Target, a reverse transcriptase zinc-binding domain-containing protein from Eubrachyura (possibly a single domain of it): MTTDLTDSLTNLQTTCNRHWDTELTDALQYTSLGRIRHDTRHHWWTHSPSRALDTAVTRLRIGHTRLNAHLHKLGMTDDPHCPWCPTYLDTPEHLLLQCPRHHSHRTALLQSLYPLLLRRPTLADLLGGSPDPGLAFKILKHTRTFLQKSGQLHRI

Starting design, a 65-residue minibinder: SMEEYREIAEILINYLKKQAKKYPFIKPDLEWWIKLYEEYKDKSEEALAFIVSQLMAIAEVVMQQ

Backbone model:
Amino acid sequence: MTTDLTDSLTNLQTTCNRHWDTELTDALQYTSLGRIRHDTRHHWWTHSPSRALDTAVTRLRIGHTRLNAHLHKLGMTDDPHCPWCPTYLDTPEHLLLQCPRHHSHRTALLQSLYPLLLRRPTLADLLGGSPDPGLAFKILKHTRTFLQKSGQLHRI
Amino acid sequence: SMEEYREIAEILINYLKKQAKKYPFIKPDLEWWIKLYEEYKDKSEEALAFIVSQLMAIAEVVMQQ
């Protein structure tokens, strides 16, 4: 085995797994996911929508965000309110369903979701709460687009 | 393959159950995805791939703590 090829593969693998802890990395190393370091061109997770967007949706779903209502609960800010709506709490529900600053992007989101739900979506719908994985996936695609276009990823 | 996605999902679930002891705030979401995994693990490769992606997202939240 040549040192140059082994070093190159090791460097790529280290970069791809930079944020995983050792226990998870060890458990996955012999699966296709752990071996993906070598063949990233066709693996589904490297071609899926941004990992940052998926992480943001997860943070919104579990309520562990950088929104001011949560930071206030943690004692990290004195003001729990939306930066643009000073009388409203800065929550996932306010961001996704209420805040008028994001009105144009919310209108696009709701229009995209109407054929899928035929009703106004709930917060749970927007965050992947459907027991049908196919529907959940389709809805989450649109929620991710809203988060990306509204420029709010840095606050989640 | 479905078998490979099942293997990855079960490894992630195992890891996340341990992490939920340290970070209890992930428990309700983790329990939801475990329930969905058990329902679909023999039914649909596409559903499994989606579920794995969401389990990976929880793992990334944990590792950012």
């Amino acid at each position: 085995m040549t040192t140059d090829l082994t070093d190159s593969l090791t460097n790529l693998q280290t970069t791809c797994n930079r944020h995983w802890d050792t226990e998870l990395t060890d458990a996955l190393q012999y699966t296709s996911l752990g071996r993906i370091r070598h063949d990233t061109r066709h693996h589904w997770w490297t071609h899926s929508p941004s990992r940052a967007l998926d992480t943001a949706v997860t943070r919104l779903r579990i309520g562990h965000t950088r929104l001011n209502a949560h930071l206030h609960k943690l004692g990290m800010t004195d003001d729990p309110h939306c930066p643009w709506c000073p009388t409203y709490l800065d929550t996932p529900e306010h961001l996704l369903l209420q805040c008028p600053r994001h009105h144009s992007h919310r209108t696009a989101l709701l229009q995209s979701l109407y054929p899928l739900l035929l009703r106004r979506p709930t917060l749970a719908d927007l965050l992947g709460g459907s027991p049908d994985p196919g529907l959940a996936f389709k809805i989450l695609k649109h929620t991710r687009t809203f988060l990306q276009k509204s420029g709010q990823l840095h606050r989640i | 393959s479905m078998e490979e996605y099942r293997e990855i999902a079960e490894i992630l679930i195992n890891y996340l159950k341990k992490q939920a002891k340290k970070y209890p705030f992930i428990k309700p979401d983790l329990e939801w995805w475990i329930k969905l995994y058990e329902e679909y693990k023999d039914k649909s490769e596409e559903a499994l791939a989606f579920i794995v992606s969401q389990l990976m997202a929880i793992a990334e939240v944990v590792m950012q703590q």

The site combined a helical face of the target, bearing Arg51, Arg61 and Ile62, with a largely nonpolar stretch from Gly129 to Leu140. The binder's second and third helices covered these regions, while its first lay along target residues Asp21 to Leu33. Every structure and outcome described here was computed, and none was measured. Each variant was made from, and compared with, the current lead, initially the starting design.

## L36E

The L36E swap was predicted to be strongly deleterious. Leu36, in the binder's second helix, had rested against target Pro131 and Pro133, whereas the glutamate variant could not be placed reliably on the target. Proline rings offer nothing to compensate a charge, so a carboxylate was probably a poor neighbor for them.

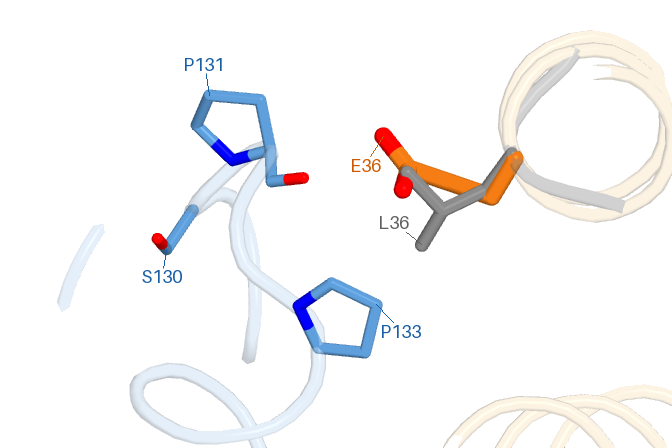
L36E overlaid on the earlier pose near target Ser130, Pro131 and Pro133, with the old side chain gray, the new one orange and target residues blue. Throughout, dashed lines are the polar contacts of just the one model drawn; only those that persist from model to model count as bonds in the text.

## W33Q

W33Q was predicted to be damaging. The binder's Trp33 had lain against target Arg61, and with glutamine the binding mode became uncertain. An indole offers arginine a broad, electron-rich face, which a small amide presumably could not replace.

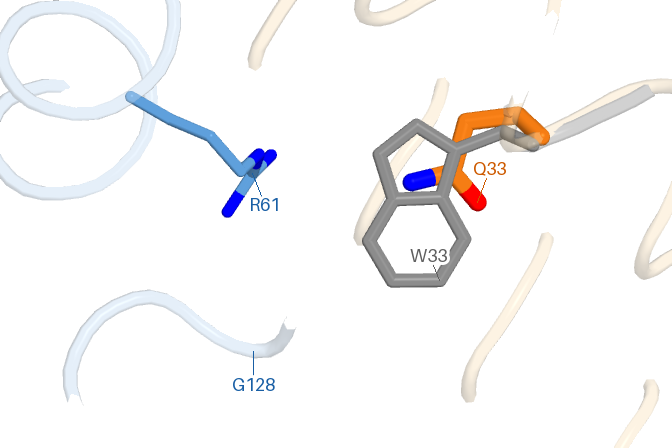
W33Q overlaid on the earlier pose, with target Arg61 and Gly128.

## F50W

For F50W, the prediction was severely deleterious. Phe50, in the binder's third helix, had nestled among target Pro133, Ala136, Phe137 and Leu140. No dependable complex emerged with tryptophan, suggesting that this hydrophobic patch suited a phenyl ring but could not accommodate the larger indole.

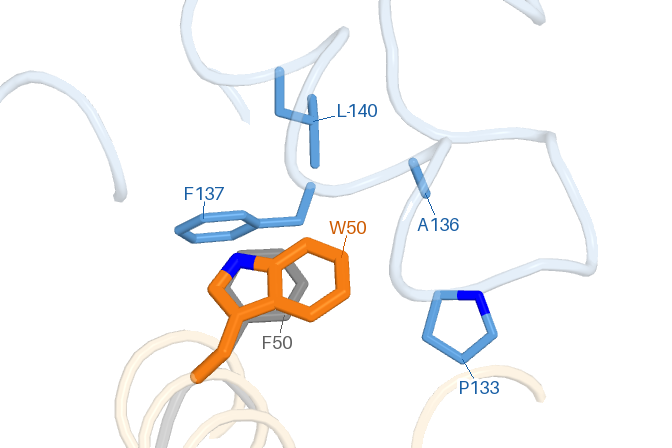
F50W among target Pro133, Ala136, Phe137 and Leu140.

## F25L

Exchanging Phe25 for leucine, F25L, was predicted to be highly damaging. This ring in the binder's second helix had touched target Ile62 and His64, and the model found no convincing arrangement without it. Since leucine is also hydrophobic, the reach or flatness of the ring probably mattered.

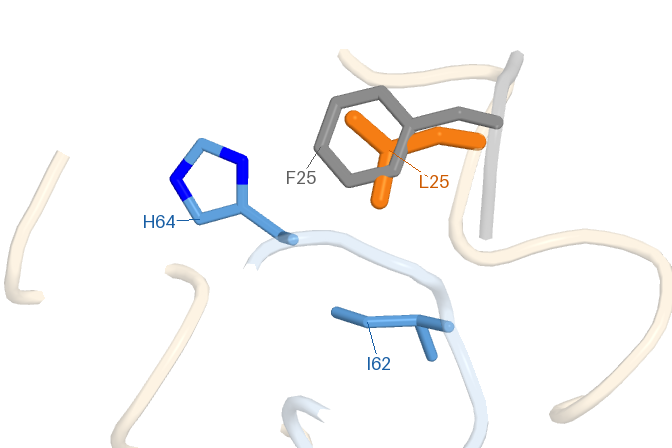
F25L beside target Ile62 and His64.

## K18Y/A49F/E60W

Together, K18Y/A49F/E60W were predicted to be strongly deleterious. The binder's Lys18 had formed a salt bridge with target Glu23, its Ala49 had grazed Trp44, and its Glu60 had paired with Arg51 while hydrogen bonding to Thr55. With aromatics at these positions, the docking was unreliable. Lost charge pairs or added bulk could have been responsible, and no single swap could be blamed.

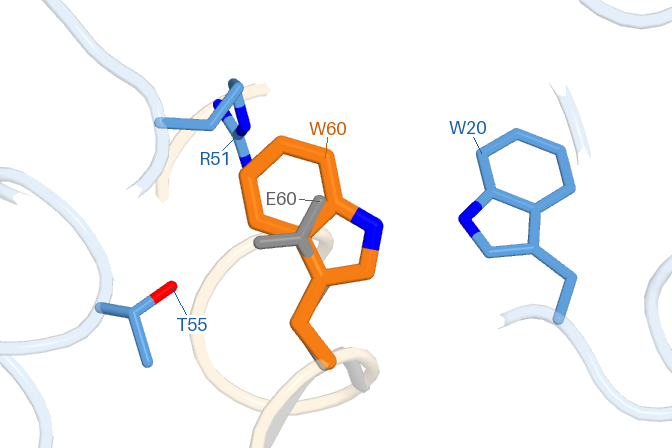
E60W overlaid on the earlier pose, with target Trp20, Arg51 and Thr55.

## I11E

The I11E variant was predicted to be highly beneficial. In the binder's first helix, Ile11 had touched target Ala27 and Leu28, while Glu11 lay against Leu28 and Thr31. Elsewhere, binder Ala59 gained contact with target Trp20 and binder Glu60 packed against Thr55, but binder Glu4 lost its hydrogen bond to Ser32 and binder Tyr15 its packing with Asp21 and Glu23. These small exchanges did not explain so large a gain. The variant became the current lead.

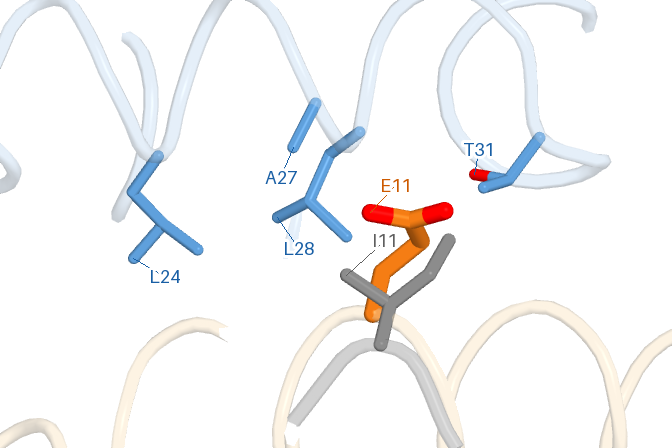
I11E near target Leu24, Ala27, Leu28 and Thr31.

## Y40W/M56Y/E60D

Adding Y40W/M56Y/E60D was predicted to be very advantageous. Binder Trp40 kept the contact that tyrosine had made with target Pro133, though not its hydrogen bond to the Pro131 backbone. In the third helix, Met56 had touched target Leu12, whereas Tyr56 reached Ile36, Arg37, Thr46 and Arg51. Glu60 had rested on target Thr55, but the shorter Asp60 formed salt bridges with Arg37 and Arg51.

The pose shifted, bringing binder Ile8 against target Thr40, and binder Glu11 and Leu12 against Ile36. An aromatic ring and a carboxylate plausibly complemented the arginine pair well, although the swaps were not tested separately. All three were carried forward with I11E as the current lead.

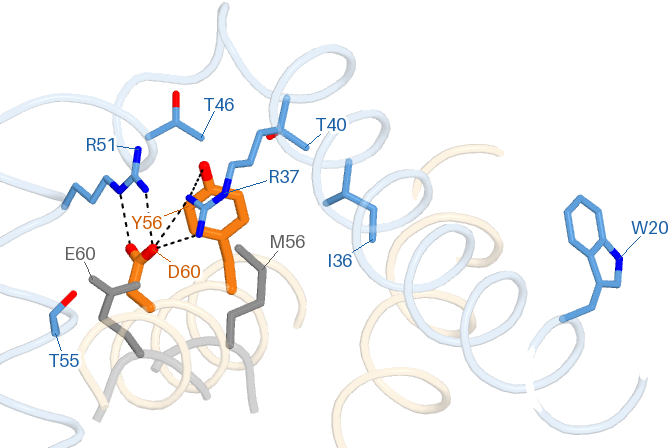
M56Y/E60D with target residues including Ile36, Arg37, Thr46, Arg51 and Thr55.

## D29I

D29I was predicted to be severely damaging. Asp29, in the binder's second helix, had packed against target Arg61 and Ile62 and formed a salt bridge with the arginine. The isoleucine variant had no trustworthy placement. It removed the charge pair, and its branched side chain may also have fitted poorly.

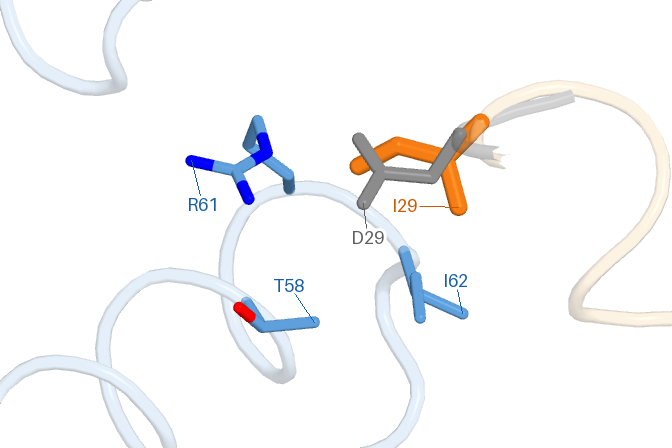
D29I overlaid on the earlier pose, with target Thr58, Arg61 and Ile62.

## L12G

A deleterious effect was predicted for L12G. The binder's Leu12 had leaned on target Ile36, whereas Gly12 only brushed Trp20 in a shifted pose. Binder Trp40 gained a hydrogen bond to the target's Pro131 backbone, but first-helix contacts with target Ile36, Thr40 and His43 disappeared. Glycine offers no side chain for packing and tends to loosen helices, either of which could explain the loss.

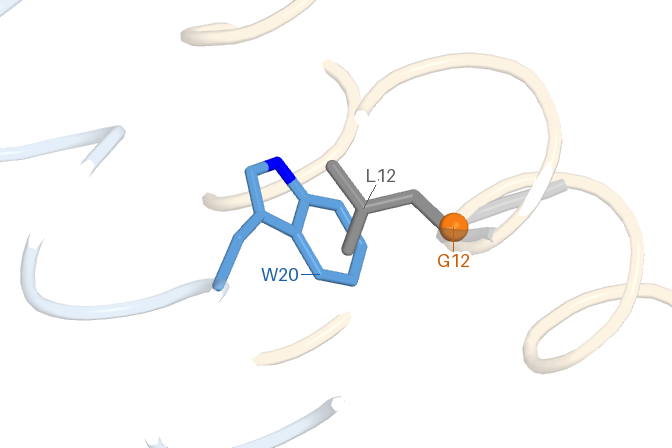
L12G near target Trp20, with the old binder overlaid on the new pose.

## W40Y/Y56F/D60E

The combination W40Y/Y56F/D60E was predicted to be strongly deleterious. Binder Tyr40, like tryptophan, touched target Pro133. Phe56, however, left the tyrosine's site by target Arg37 and Arg51 for Leu28 and Trp45. Glu60 kept the salt bridge to target Arg51 and touched Thr55, but lost Arg37. The pose moved, and the first helix lost its hold on target Ile36, Thr40 and His43. The tyrosine hydroxyl or the shorter acid may have helped set the alignment, but their roles could not be separated.

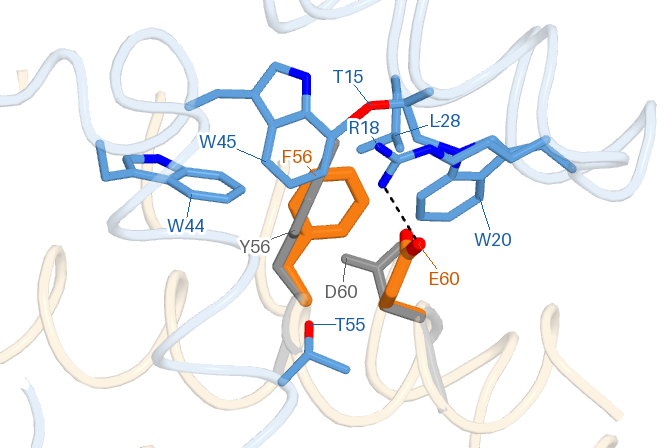
Y56F/D60E with target residues including Leu28, Trp45 and Thr55, the old binder overlaid on the new pose.

## D29E/W33Q/L36Q

D29E/W33Q/L36Q, all in the binder's second helix, were together predicted to be damaging. Glu29 preserved the salt bridge to target Arg61, and Gln36 stayed against Pro131, adding a hydrogen bond to its backbone. Gln33, unlike tryptophan, scarcely reached Arg61. The pose shifted, again at the cost of first-helix contacts. Because W33Q alone had been unfavorable in the starting design, it was a likely contributor.

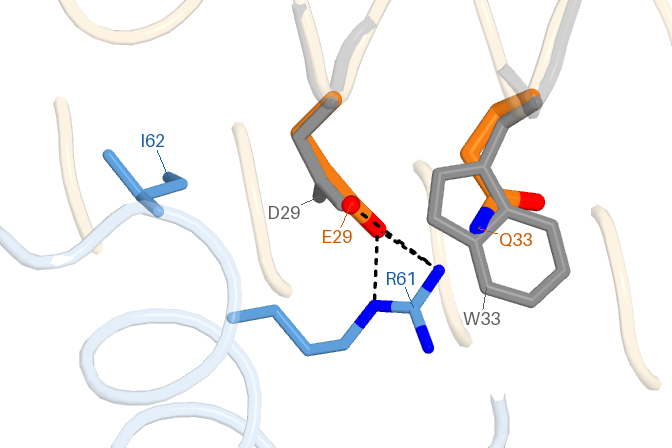
D29E/W33Q beside target Arg61 and Ile62, with the old binder overlaid on the new pose.

## D29P

The D29P swap was predicted to be deleterious. Binder Pro29 still touched target Ile62 but gave up both packing and charge pairing with Arg61, and a new contact between binder Ile58 and target Thr58 evidently did not compensate. The penalty was smaller than with isoleucine, so lost charge was probably not the whole explanation at this position.

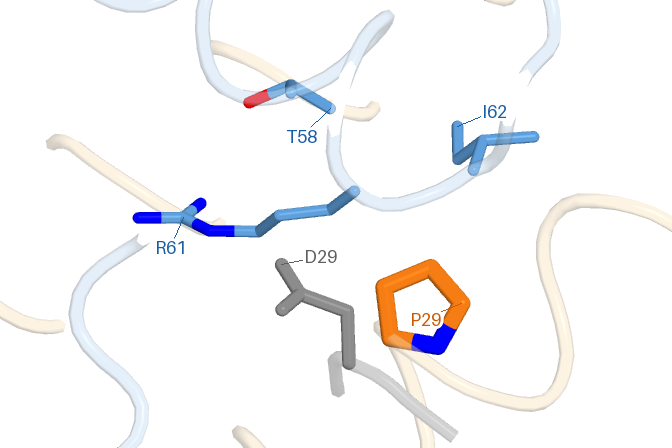
D29P near target Thr58, Arg61 and Ile62.

## Y5Q

Y5Q was predicted to be damaging. Near the binder's amino terminus, Tyr5 had packed against target His43, while Gln5 merely skimmed Trp44. As the pose shifted, binder Ile8 left target Thr40 and binder Leu12 left Ile36. The ring may therefore have helped hold the first helix in register.

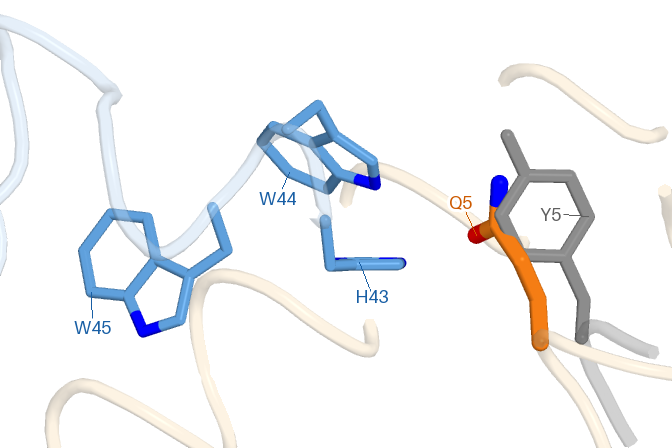
Y5Q near target His43, Trp44 and Trp45.

## A49H

A49H was predicted to be neutral. Ala49, in the binder's third helix, had made only glancing contact with target Trp45, and His49 did the same with Trp44. Binder Asp60 gained contact with target Thr55, while binder Tyr56 lost Thr46. Position 49 appeared peripheral, and the current lead kept its alanine.

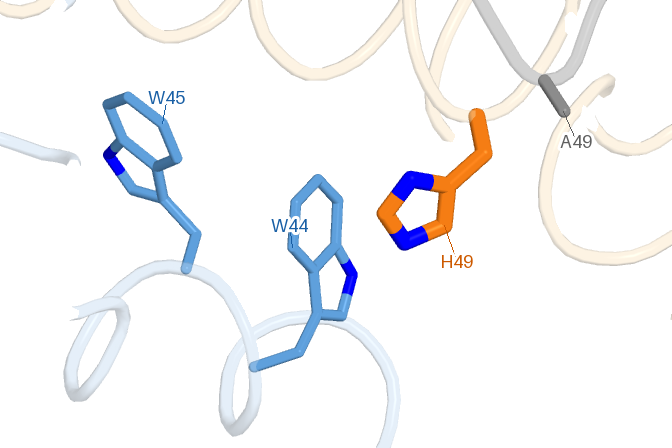
A49H beside target Trp44 and Trp45.

## I26Q/W33M/M63R

For I26Q/W33M/M63R, the predicted effect was deleterious. The binder's Ile26, Trp33 and Met63 had packed against target Ile62, Arg61 and Leu33, respectively. In the variant's different pose, Gln26 had no persistent partner, Met33 grazed target Arg59 and Arg66, and Arg63 hardly reached target Leu9. Reduced nonpolar packing was a plausible cause, though no swap was isolated.

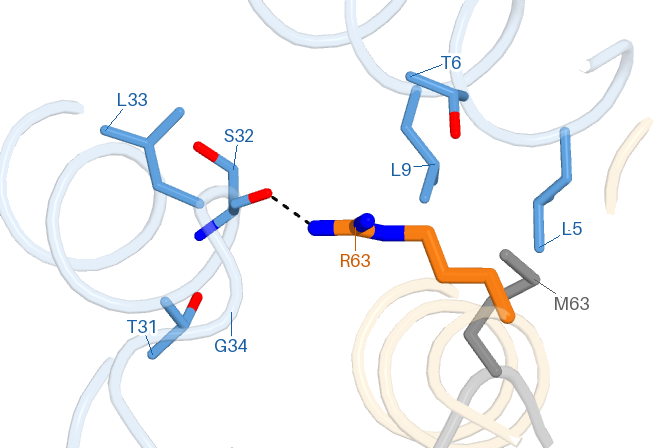
M63R with target residues including Leu9, Ser32 and Leu33, the old binder overlaid on the new pose.

## D29L/W32H/A47W

D29L/W32H/A47W was predicted to be highly damaging. Binder Leu29 remained against target Arg61 and Ile62 but could form no salt bridge. Trp32 had covered target Gly129, Ser130 and Pro131, whereas His32 made no lasting contact. Trp47 kept alanine's contact with target Pro133 and added Gly134. In the shifted pose, binder Trp33, Leu36 and Phe50 lost contact with target Arg61, Pro131 and Pro133, respectively. The bulky Trp47 may have displaced its neighbors, but the other swaps could equally have been responsible.

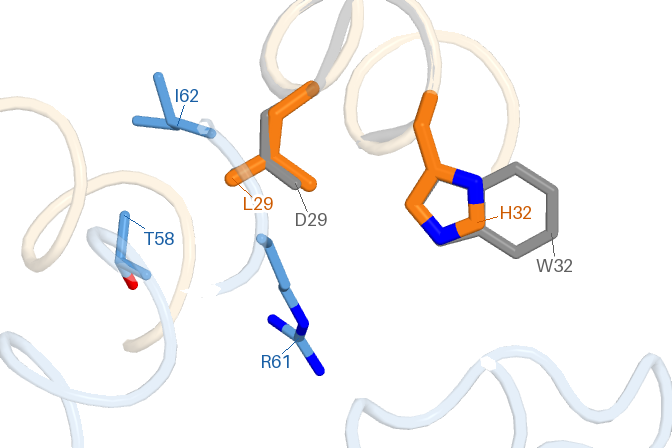
D29L/W32H with target Thr58, Arg61 and Ile62, the old binder overlaid on the new pose.

## What the target favored

The best design carried I11E/Y40W/M56Y/E60D. It was predicted to be far better than the starting design, and its interface was modelled with confidence.

Final sequence: SMEEYREIAEELINYLKKQAKKYPFIKPDLEWWIKLYEEWKDKSEEALAFIVSQLYAIADVVMQQ

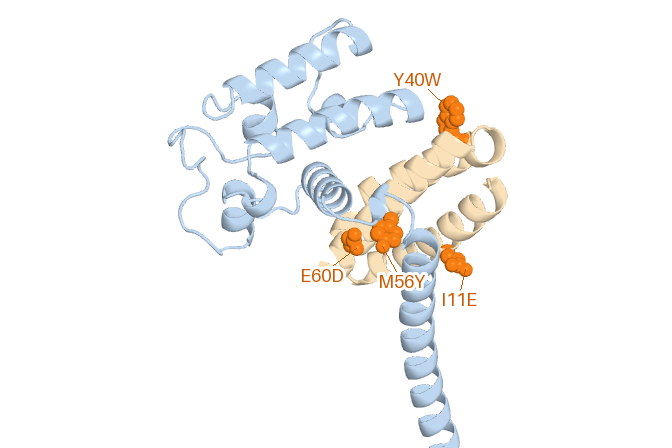
The whole final complex, with the target pale blue, the binder pale orange and side chains that differ from the start shown as orange spheres.

The predictions favored meeting the target's arginines with an acid and an aromatic ring together: binder Asp29 and Trp33 at Arg61, and binder Asp60 and Tyr56 at Arg37 and Arg51. The latter pair, like Trp40, was supported only in combination. On the target's nonpolar surfaces, they favored binder Phe50 in the patch from Pro133 to Leu140, Leu36 against Pro131, and Phe25 against Ile62 and His64. Binder Trp32 covered the target's Gly129 to Pro131 loop, though it was never tested alone. The binder's first helix did best with aromatic Tyr5, aliphatic Leu12 and acidic Glu11, while position 49 tolerated histidine.

The predictions argued against enlarging binder Phe50, placing an acid at position 36, removing the acid at 29, stripping the side chain from 12, or giving up the rings at 5, 25 and 33.